The binder covers a patch of a DUF6382 domain-containing protein from Eubacteriales where helices and adjoining loops bring aromatic side chains close to acidic ones. It is a 64-residue minibinder, and it meets this surface with its strands and loops.

The target sequence is: MTANIEIIYENHKLENYIMDMLTLKTCKLFLPAAFIKTEENVIASYQTEGCCKLSSLKEIDTEDILSIVLSLLLGIDDAQRHYIFPNEYEINRDRILVQKGLHQAKLVFIPEKQDISMADKIAFLLEELKETAHEEGKEYLDDAIAFIRKDTFGSKAVIHHLEKLRKEVYLCGVK

The starting binder is: GRYVMKVLASDVELRDIEPFTPNSVVAKAPLTVLGKLAEYEALFQANDDGTYTVYIREEDIEKQ

Folding the sequences together gives this model.
């Protein structure tokens, strides 16, 4: 059972509408959170019920890795429709929780401090997950990383390619 | 990405208002964004001082 994640923010660090959306569970990508405002800061408590930390998992099947990243990409597209953009929050292994079955990923909303593109964040995430992957799956993850790093992709093209790779992994029985 | 600006609520007329969160709406309004005056769809977050913080998706800017 994973304890709730508590983070203390300076006042005004989080946009009000974002805190409302996390409280109301409007955006599926993110873990719900509760907020306590003090005179000096805002205390966020991210609700981890039903999830485990991605970083706690060992030796993840390649199909599951691709499913987790696909879940994130679809969630990121949904969040943009809710005025929450990927340059505004951290995307990395330490900020991801997965629900049972490893097919639904949730993200802890942490404001991003670095100027890093979404493509680079996802590619780096895949590099991190490749370290935990079975050897035979690594070539598929390398293919995904290379595709994401190309200059001319949109999120739909990346999603389509990863879905294709996941199907190949499944049909070929790759772990 | 998004573009962010702040406006006095009294200076902007909102149309096609949709509730978004308790203190914000999505609406259309005439705004000057990157030097271009047009009607933009945006998120309007109400502030305590009579202003809105306005969030405009880059795709909505590019449509203008």
């Amino acid at each position: 059972m994973t304890a709730n994640i508590e983070i203390i923010y300076e006042n005004h660090k989080l946009e009000n509408y974002i805190m409302d959306m996390l409280t109301l569970k409007t955006c599926k990508l993110f873990l719900p959170a509760a907020f306590i405002k003090t005179e000096e800061n805002v205390i966020a408590s991210y609700q981890t019920e039903g999830c485990c930390k991605l970083s706690s998992l060992k030796e993840i099947d390649t199909e599951d890795i691709l499913s987790i990243v696909l879940s994130l990409l679809l969630g990121i597209d949904d969040a943009q429709r809710h005025y929450i953009f990927p340059n505004e929050y951290e995307i990395n292994r330490d900020r991801i929780l997965v629900q049972k079955g490893l097919h639904q990923a949730k993200l802890v909303f942490i404001p991003e401090k670095q100027d890093i593109s979404m493509a680079d964040k996802i590619a780096f995430l895949l590099e991190e997950l490749k370290e935990t992957a079975h050897e035979e799956g690594k070539e598929y993850l390398d293919d995904a990383i290379a595709f994401i790093r190309k200059d001319t992709f949109g999120s739909k093209a990346v999603i389509h390619h990863l879905e294709k790779l996941r199907k190949e992994v499944y049909l070929c029985g790759v772990k | 990405g998004r573009y962010v600006m702040k406006v006095l609520a009294s200076d902007v007329e909102l149309r096609d208002i949709e509730p978004f969160t308790p203190n914000s709406v999505v609406a259309k309004a005439p705004l000057t964004v990157l030097g271009k005056l047009a009607e933009y769809e945006a998120l309007f977050q109400a502030n305590d001082d009579g202003t809105y913080t306005v969030y405009i998706r880059e795709e909505d800017i590019e449509k203008q």

At the outset, the target's Y17 and Y83 lie against binder residues that include L43, with the target's F85 and the acidic E15 and E88 nearby. Binder F20, T21 and P22 reach toward the target's D20, M21, L24 and H82.

Every structure here is computed, and every verdict on binding comes from a prediction about the interface, with nothing measured. Each step mutates the working design, meaning the best one so far, and is compared with it. Mutations always refer to the binder.

## Positions 2 and 57

What happens when two loop arginines are replaced together, by R2Y and R57T? The pair is predicted to be deleterious and is set aside. R2 forms a salt bridge with the target's E88, hydrogen bonds to its Y17 and Y83 backbone, and lies against its F85. R57 rests on target Y83 and F85. The variant cannot be placed reliably. Losing long, positive side chains may matter, but neither mutation can be blamed alone.

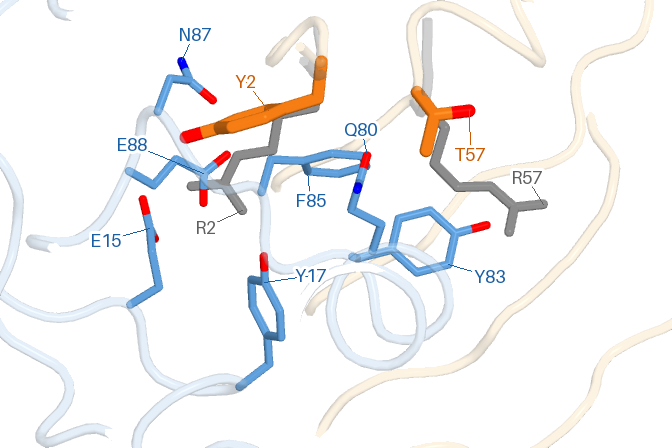
R2Y and R57T overlaid on the earlier pose near target Y17, Y83, F85 and E88, with old side chains gray, new ones orange and target residues blue. Throughout, dashed lines are the polar contacts of just the one model drawn; the discussion ignores those that don't recur across predictions.

## The first residue

How does the binder take G1V, which adds a branched side chain at its N-terminus? By the model, it is less likely to bind, so glycine stays. G1 only grazes the target's F85, yet with valine the docking becomes uncertain. So faint a contact explains little, though this end of the chain may need glycine's small size or flexibility.

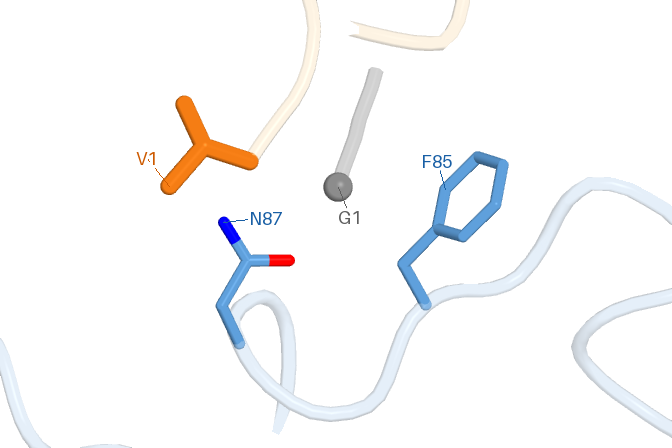
G1V beside target F85 and N87.

## Lysine at 57

What does R57K do, trading one positive loop residue for another? It is expected to enhance affinity, and it joins the working design. Lysine lies against the target's Y83 and F85 just as arginine does, plausibly because both offer a long hydrocarbon stem to the rings. Elsewhere, binder R2 gains a salt bridge to target E15, so the benefit may be indirect.

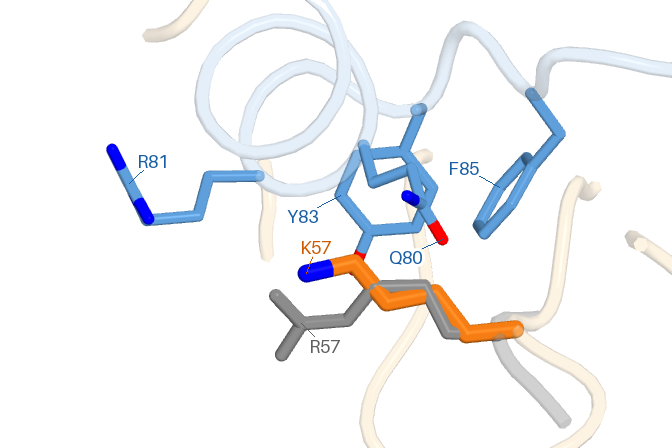
R57K with target Q80, R81, Y83 and F85.

## An isomer on strand 4

How much can L43I matter, when it only moves a methyl group? It is predicted to be strongly deleterious, and leucine is retained. L43 nestles against the target's Y17 and Y83, while the isoleucine variant finds no dependable pose. Isoleucine branches closer to the backbone, which suggests that these rings need a particular shape as well as a hydrophobic partner.

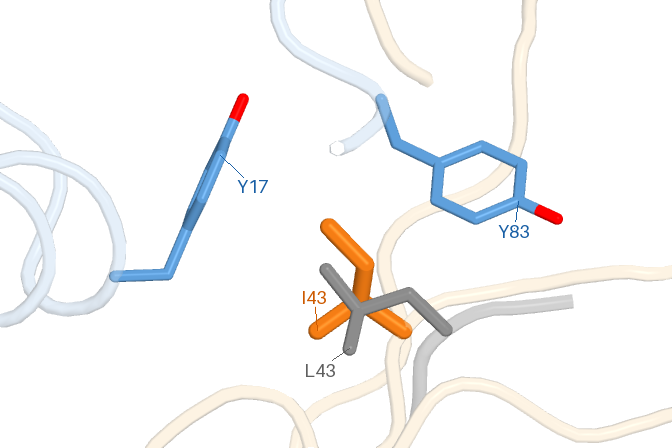
L43I next to target Y17 and Y83.

## Positions 20 and 43

What follows from F20Y on strand 2 together with L43M? This variant is far less likely to bind, by the model, and is dropped. Binder F20 sits against target M21, H82 and Y83, the last of which L43 also touches. The mutations add a hydroxyl to the ring and swap leucine for a flexible, unbranched chain. No reliable complex emerges, and either change could be responsible.

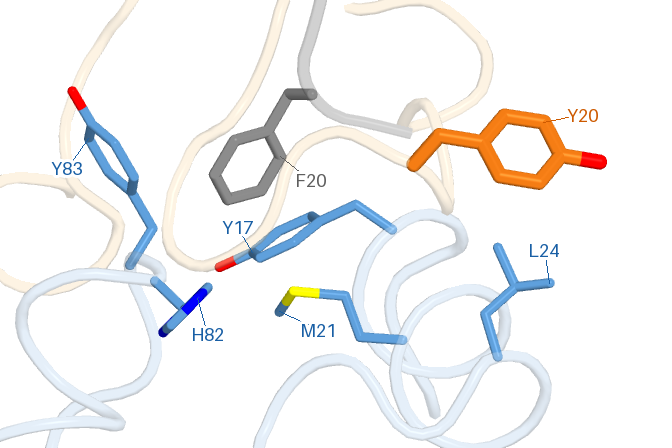
F20Y overlaid on the earlier pose, with target Y17, M21, H82 and Y83.

## A pair of isoleucines

How does V26I on strand 3 fare alongside L43I? A large reduction in affinity is expected, and neither is kept. Binder V26 and L43 both press on the target's Y83, and the variant has no trustworthy placement. L43I alone already gives a large predicted loss, so we learn only that a bigger residue at 26 fails to rescue it.

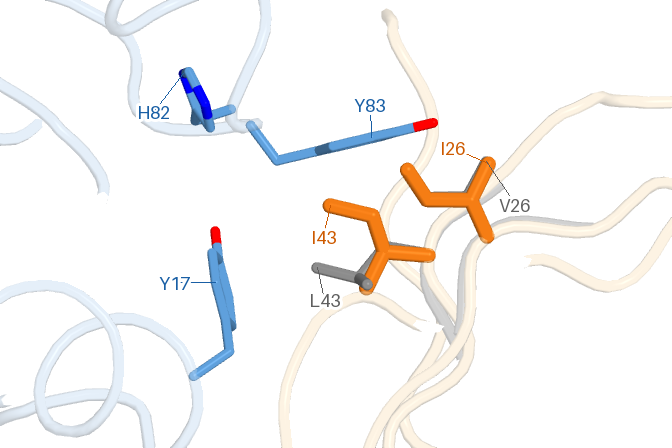
V26I and L43I overlaid on the earlier pose, near target Y17, H82 and Y83.

## Moving a charge

Suppose R2M removes one arginine while L43R adds another: what then? The combination is predicted to be highly deleterious and is discarded. Methionine cannot reproduce R2's salt bridges to target E15 and E88, and arginine puts a charge where L43 meets the target's Y17 and Y83. Both are plausible costs, but with the pose unresolved they cannot be separated.

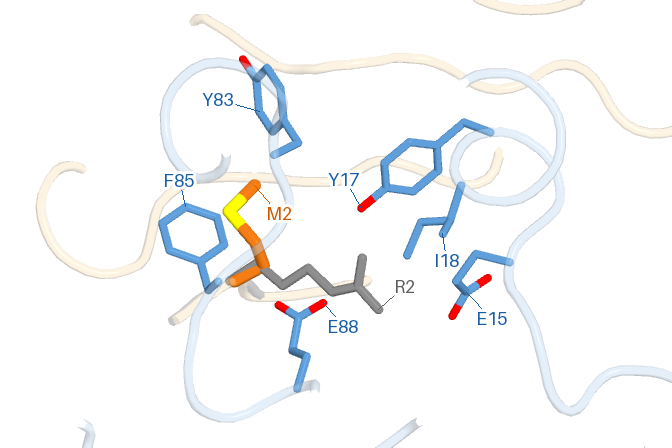
R2M overlaid on the earlier pose, with target E15, Y17, F85 and E88.

## One larger, one smaller

What comes of pairing V26F with L43T? The model makes binding much less likely, and the working design stands. Valine and leucine both contact the target's Y83, with leucine also reaching its Y17. The variant puts a bulky ring at one position and a short, polar side chain at the other, and it gets no convincing pose. Added bulk at 26 apparently cannot stand in for leucine, though neither mutation is tested alone.

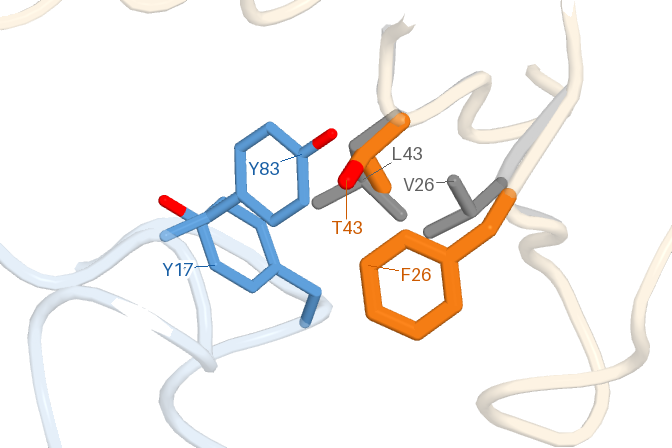
V26F and L43T overlaid on the earlier pose, beside target Y17 and Y83.

## Serine at 57

What is the effect of K57S, which makes this loop residue short and uncharged? It is expected to reduce affinity sharply, so lysine remains. K57 stretches along the target's Y83 and F85, whereas serine leaves the binder's position in doubt. With this mutation isolated, we can infer that position 57 needs length, positive charge or both.

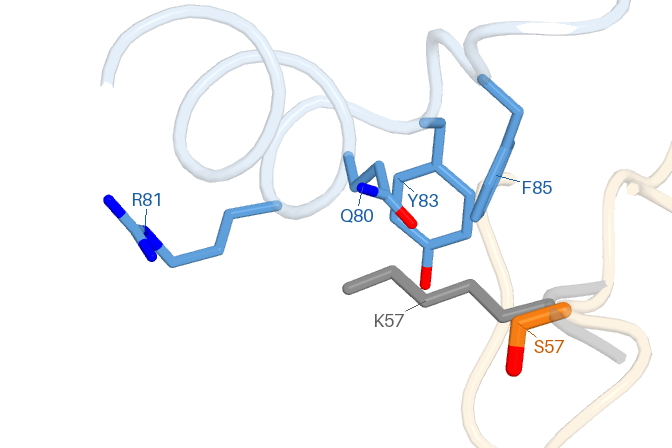
K57S overlaid on the earlier pose, with target Q80, R81, Y83 and F85.

## Positions 20 and 57

Where do F20W and K57V together take the design? They are predicted to be very deleterious and go no further. Tryptophan enlarges the ring that meets target M21, H82 and Y83, while valine shortens and neutralizes the side chain against target Y83 and F85. No dependable arrangement is found. The result fits the serine step, but tryptophan's own share is unknown.

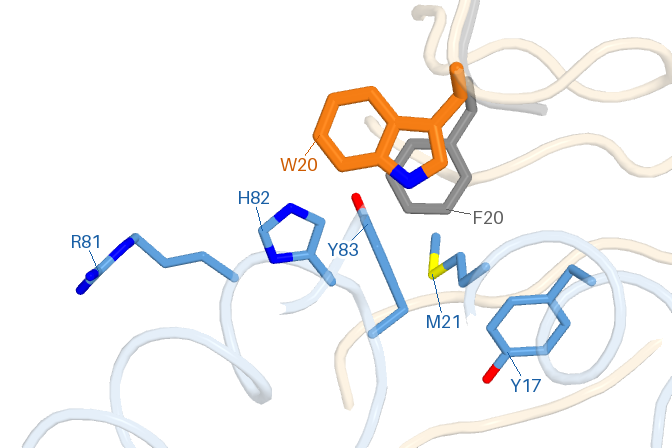
F20W with target Y17, M21, R81, H82 and Y83.

## Arginine on strand 5

What happens when Y55R exchanges an aromatic ring for a positive side chain? Affinity is expected to rise greatly, and the mutation enters the working design. Y55 hydrogen bonds to target E15 and leans on target E15 and Y17. R55 forms salt bridges with the target's E15 and E88, lies against its Y17, Y83 and F85, and hydrogen bonds to its Y83 backbone. Arginine probably suits this spot because its charged tip answers the acids while its stem fits among the rings.

The neighbors adjust as well. Binder R2 gives up its links to target E15, Y17 and F85, as though R55 takes over that role. Binder V4 now meets target F85, binder F20 meets target Y17, and binder T21 meets target L24.

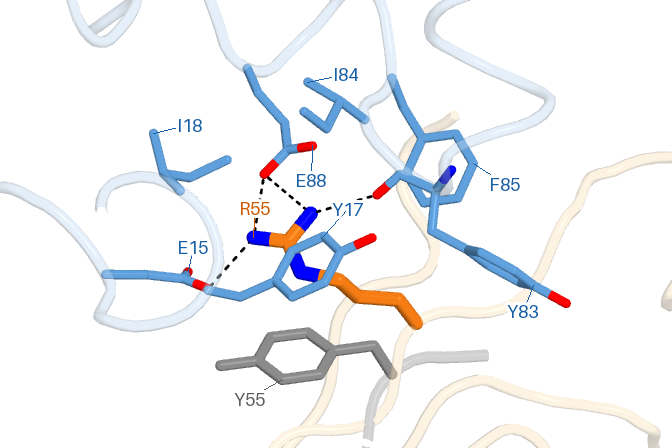
Y55R among target E15, Y17, Y83, F85 and E88.

## Methionine at the N-terminus

With R55 in place, how is G1M received? The variant is much less likely to bind, by the model, and glycine is kept. G1 merely brushes the target's Q80, F85, P86 and N87, but methionine leaves no credible pose. As with valine, the contacts offer no clear cause, though both results fit a terminus with little room for a side chain.

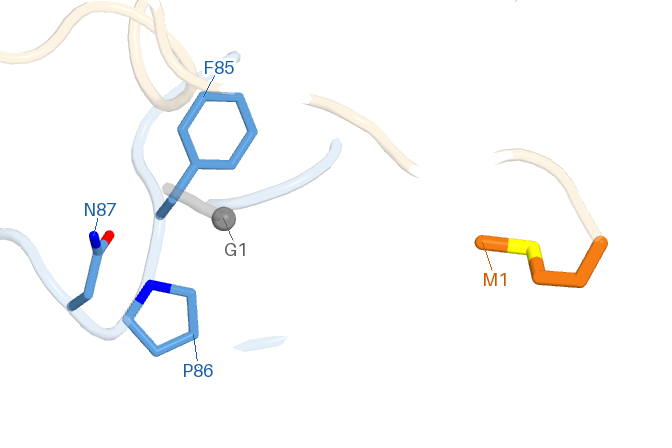
G1M overlaid on the earlier pose, near target F85, P86 and N87.

## Position 9

What about A9V, a small increase in bulk within a loop? It is predicted to be neutral and is not carried forward. Neither alanine nor valine keeps a consistent contact with the target. Binder F20 loses touch with target Y17, at no evident cost.

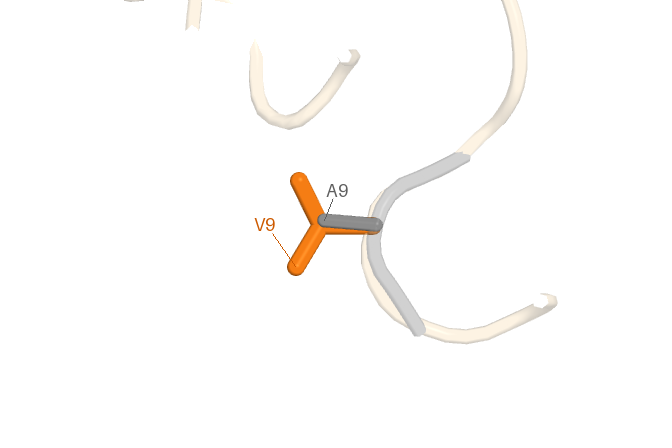
A9V, with no target residue close enough to draw.

## Isoleucine in a new setting

How does L43I behave now that the binder carries R55? Once again a steep drop in affinity is expected, and leucine stays. The contacts of L43 with target Y17 and Y83 give way to an uncertain pose. Seeing this in two backgrounds strengthens the inference that leucine's shape matters, even with salt bridges available nearby.

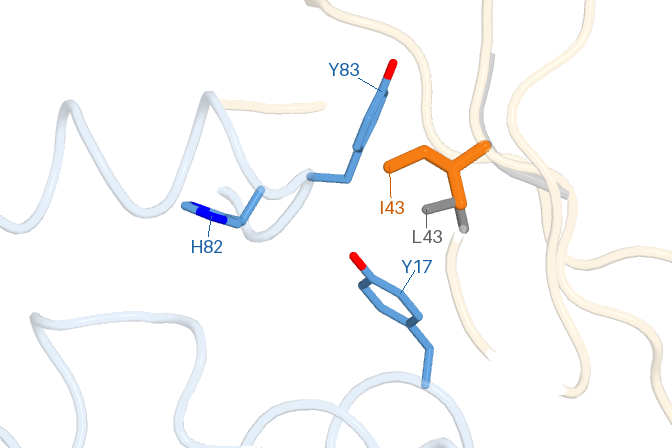
L43I overlaid on the earlier pose, with target Y17, H82 and Y83.

## Positions 34 and 57

What results from the loop mutations L34G and K57R? Together they are predicted to be beneficial, and both enter the working design. Position 34 has no lasting target contact as leucine or as glycine. K57 by now hydrogen bonds to the backbone of target R81 and lies against target R81 and Y83. Arginine keeps all of this and also reaches the target's F85.

That added reach might help, or glycine might ease its loop, but neither mutation is isolated here. Since the model preferred lysine earlier, the choice at 57 may depend on its surroundings.

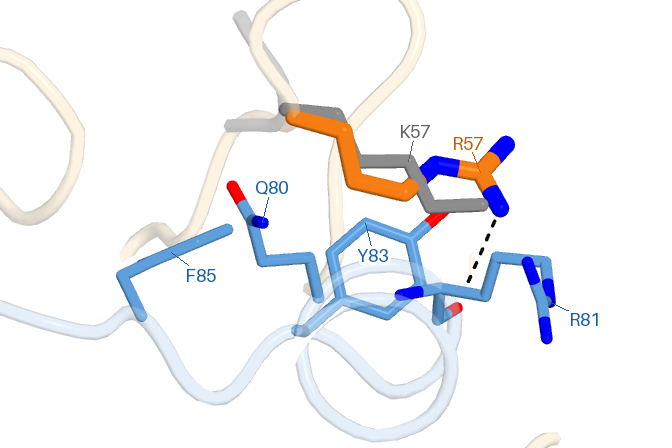
K57R beside target Q80, R81, Y83 and F85.

## Serine on strand 4

What does the small, polar replacement L43S bring? By the model, binding becomes far less likely, and the mutation is rejected. Serine still touches the target's Y83 but loses its Y17, and a new contact between binder P22 and target L24 does not compensate. Taken with isoleucine, this suggests that position 43 needs both the size and the shape to fit against the two tyrosines.

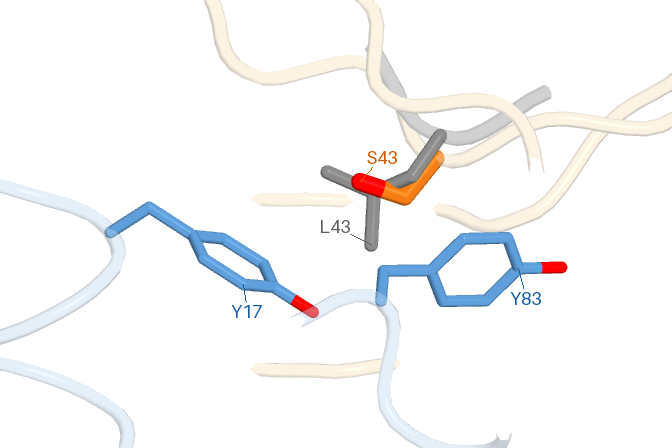
L43S with target Y17 and Y83.

## Glycine on strand 2

What if F20G removes a side chain altogether? This is expected to reduce affinity, so phenylalanine remains. F20 lies against the target's Y17, H82 and Y83, while glycine holds no consistent contact. Binder T21 picks up target Y17 and M21, which may soften the loss. The ring seems to supply useful packing, although the earlier pairs give no sign that a larger one helps.

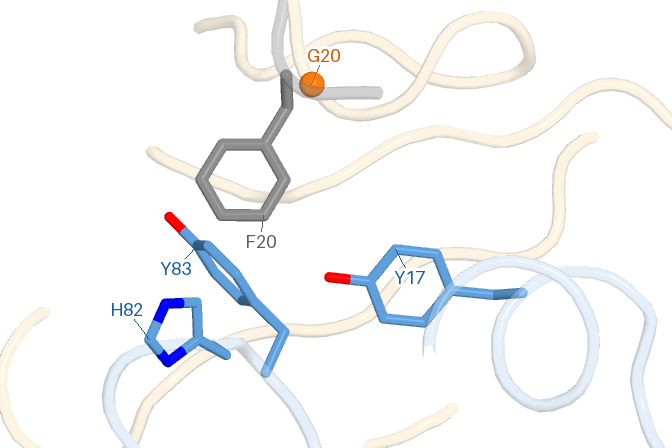
F20G near target Y17, H82 and Y83.

## Tyrosine on strand 1

How does the design respond to a ring introduced by V4Y? The mutation is predicted to be deleterious, and valine is retained. V4 rests on the target's F85, whereas tyrosine loses that contact and only skims target E15. The larger side chain presumably cannot settle where compact valine does.

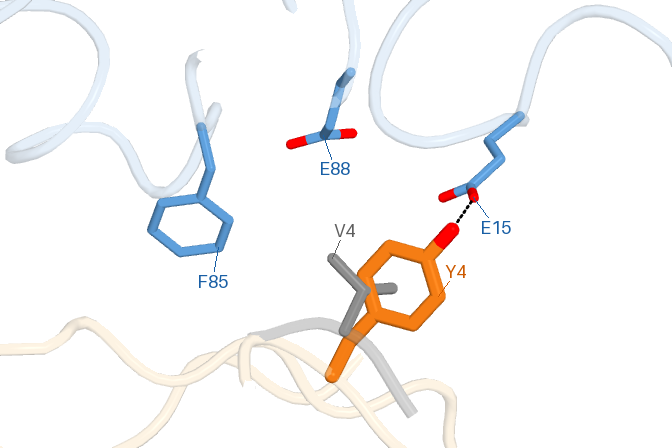
V4Y with target E15, F85 and E88.

## Valine on strand 5

What does R55V do, placing a short hydrophobic residue on this strand? A large loss of affinity is expected, and arginine stays. Valine has neither the charge to pair with target E15 and E88 nor a tip that can hydrogen bond to the target's Y83 backbone, and the binder cannot be placed with any certainty. Tyrosine, valine and arginine together suggest that this position rewards reach combined with positive charge.

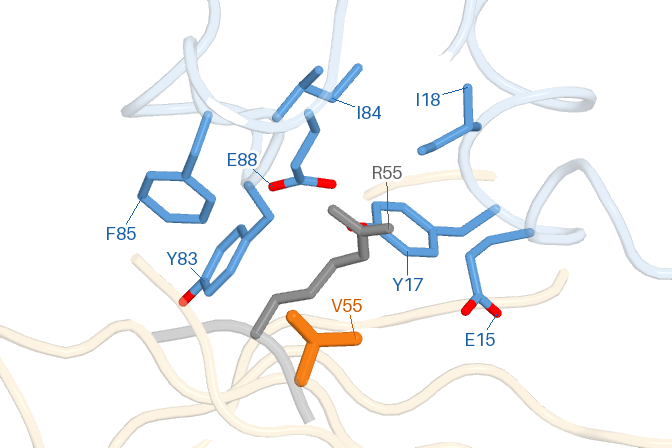
R55V overlaid on the earlier pose, among target E15, Y17, Y83, F85 and E88.

## What this target wants

The best design overall comes from the step combining L34G and K57R. Because position 57 returns to arginine, it differs from the start only by L34G and Y55R. The model is confident of its interface and finds it far more likely to bind than the starting design.

Its sequence is: GRYVMKVLASDVELRDIEPFTPNSVVAKAPLTVGGKLAEYEALFQANDDGTYTVRIREEDIEKQ

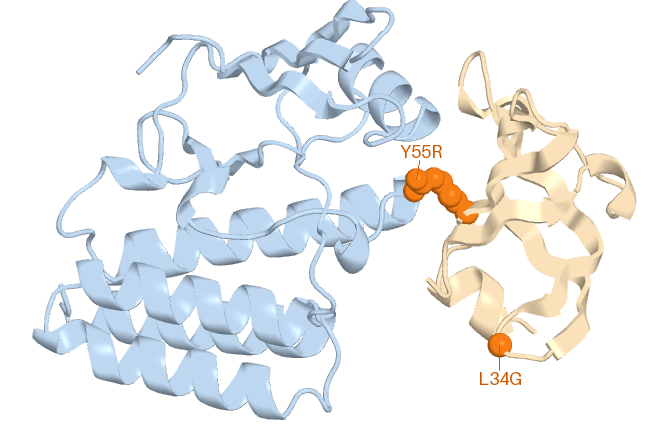
The final complex, with the target pale blue, the binder pale orange and the side chains that differ from the start shown as orange spheres.

The predictions favor a close hydrophobic fit around the target's Y17 and Y83. On the binder, that means leucine at 43, supported by phenylalanine at 20 and valine at 26, although 26 is never varied alone. Compact valine at 4 suits the target's F85, which binder Y3 also touches. Binder Q45 hydrogen bonds to the target's Y17 backbone and, like binder N23, to its D20, but neither position is tested.

The predictions also favor long, positive side chains beside those rings. Arginine at 55 gives the largest computed gain, joining the target's E15 and E88 while lying against its aromatic residues. Position 57 does well with arginine or lysine, extended along the target's Y83 toward its R81 or F85.

What the model disfavors is replacing leucine at 43, even with its isomer, shortening 55 or 57, stripping the ring from 20, or adding bulk at 1 or 4.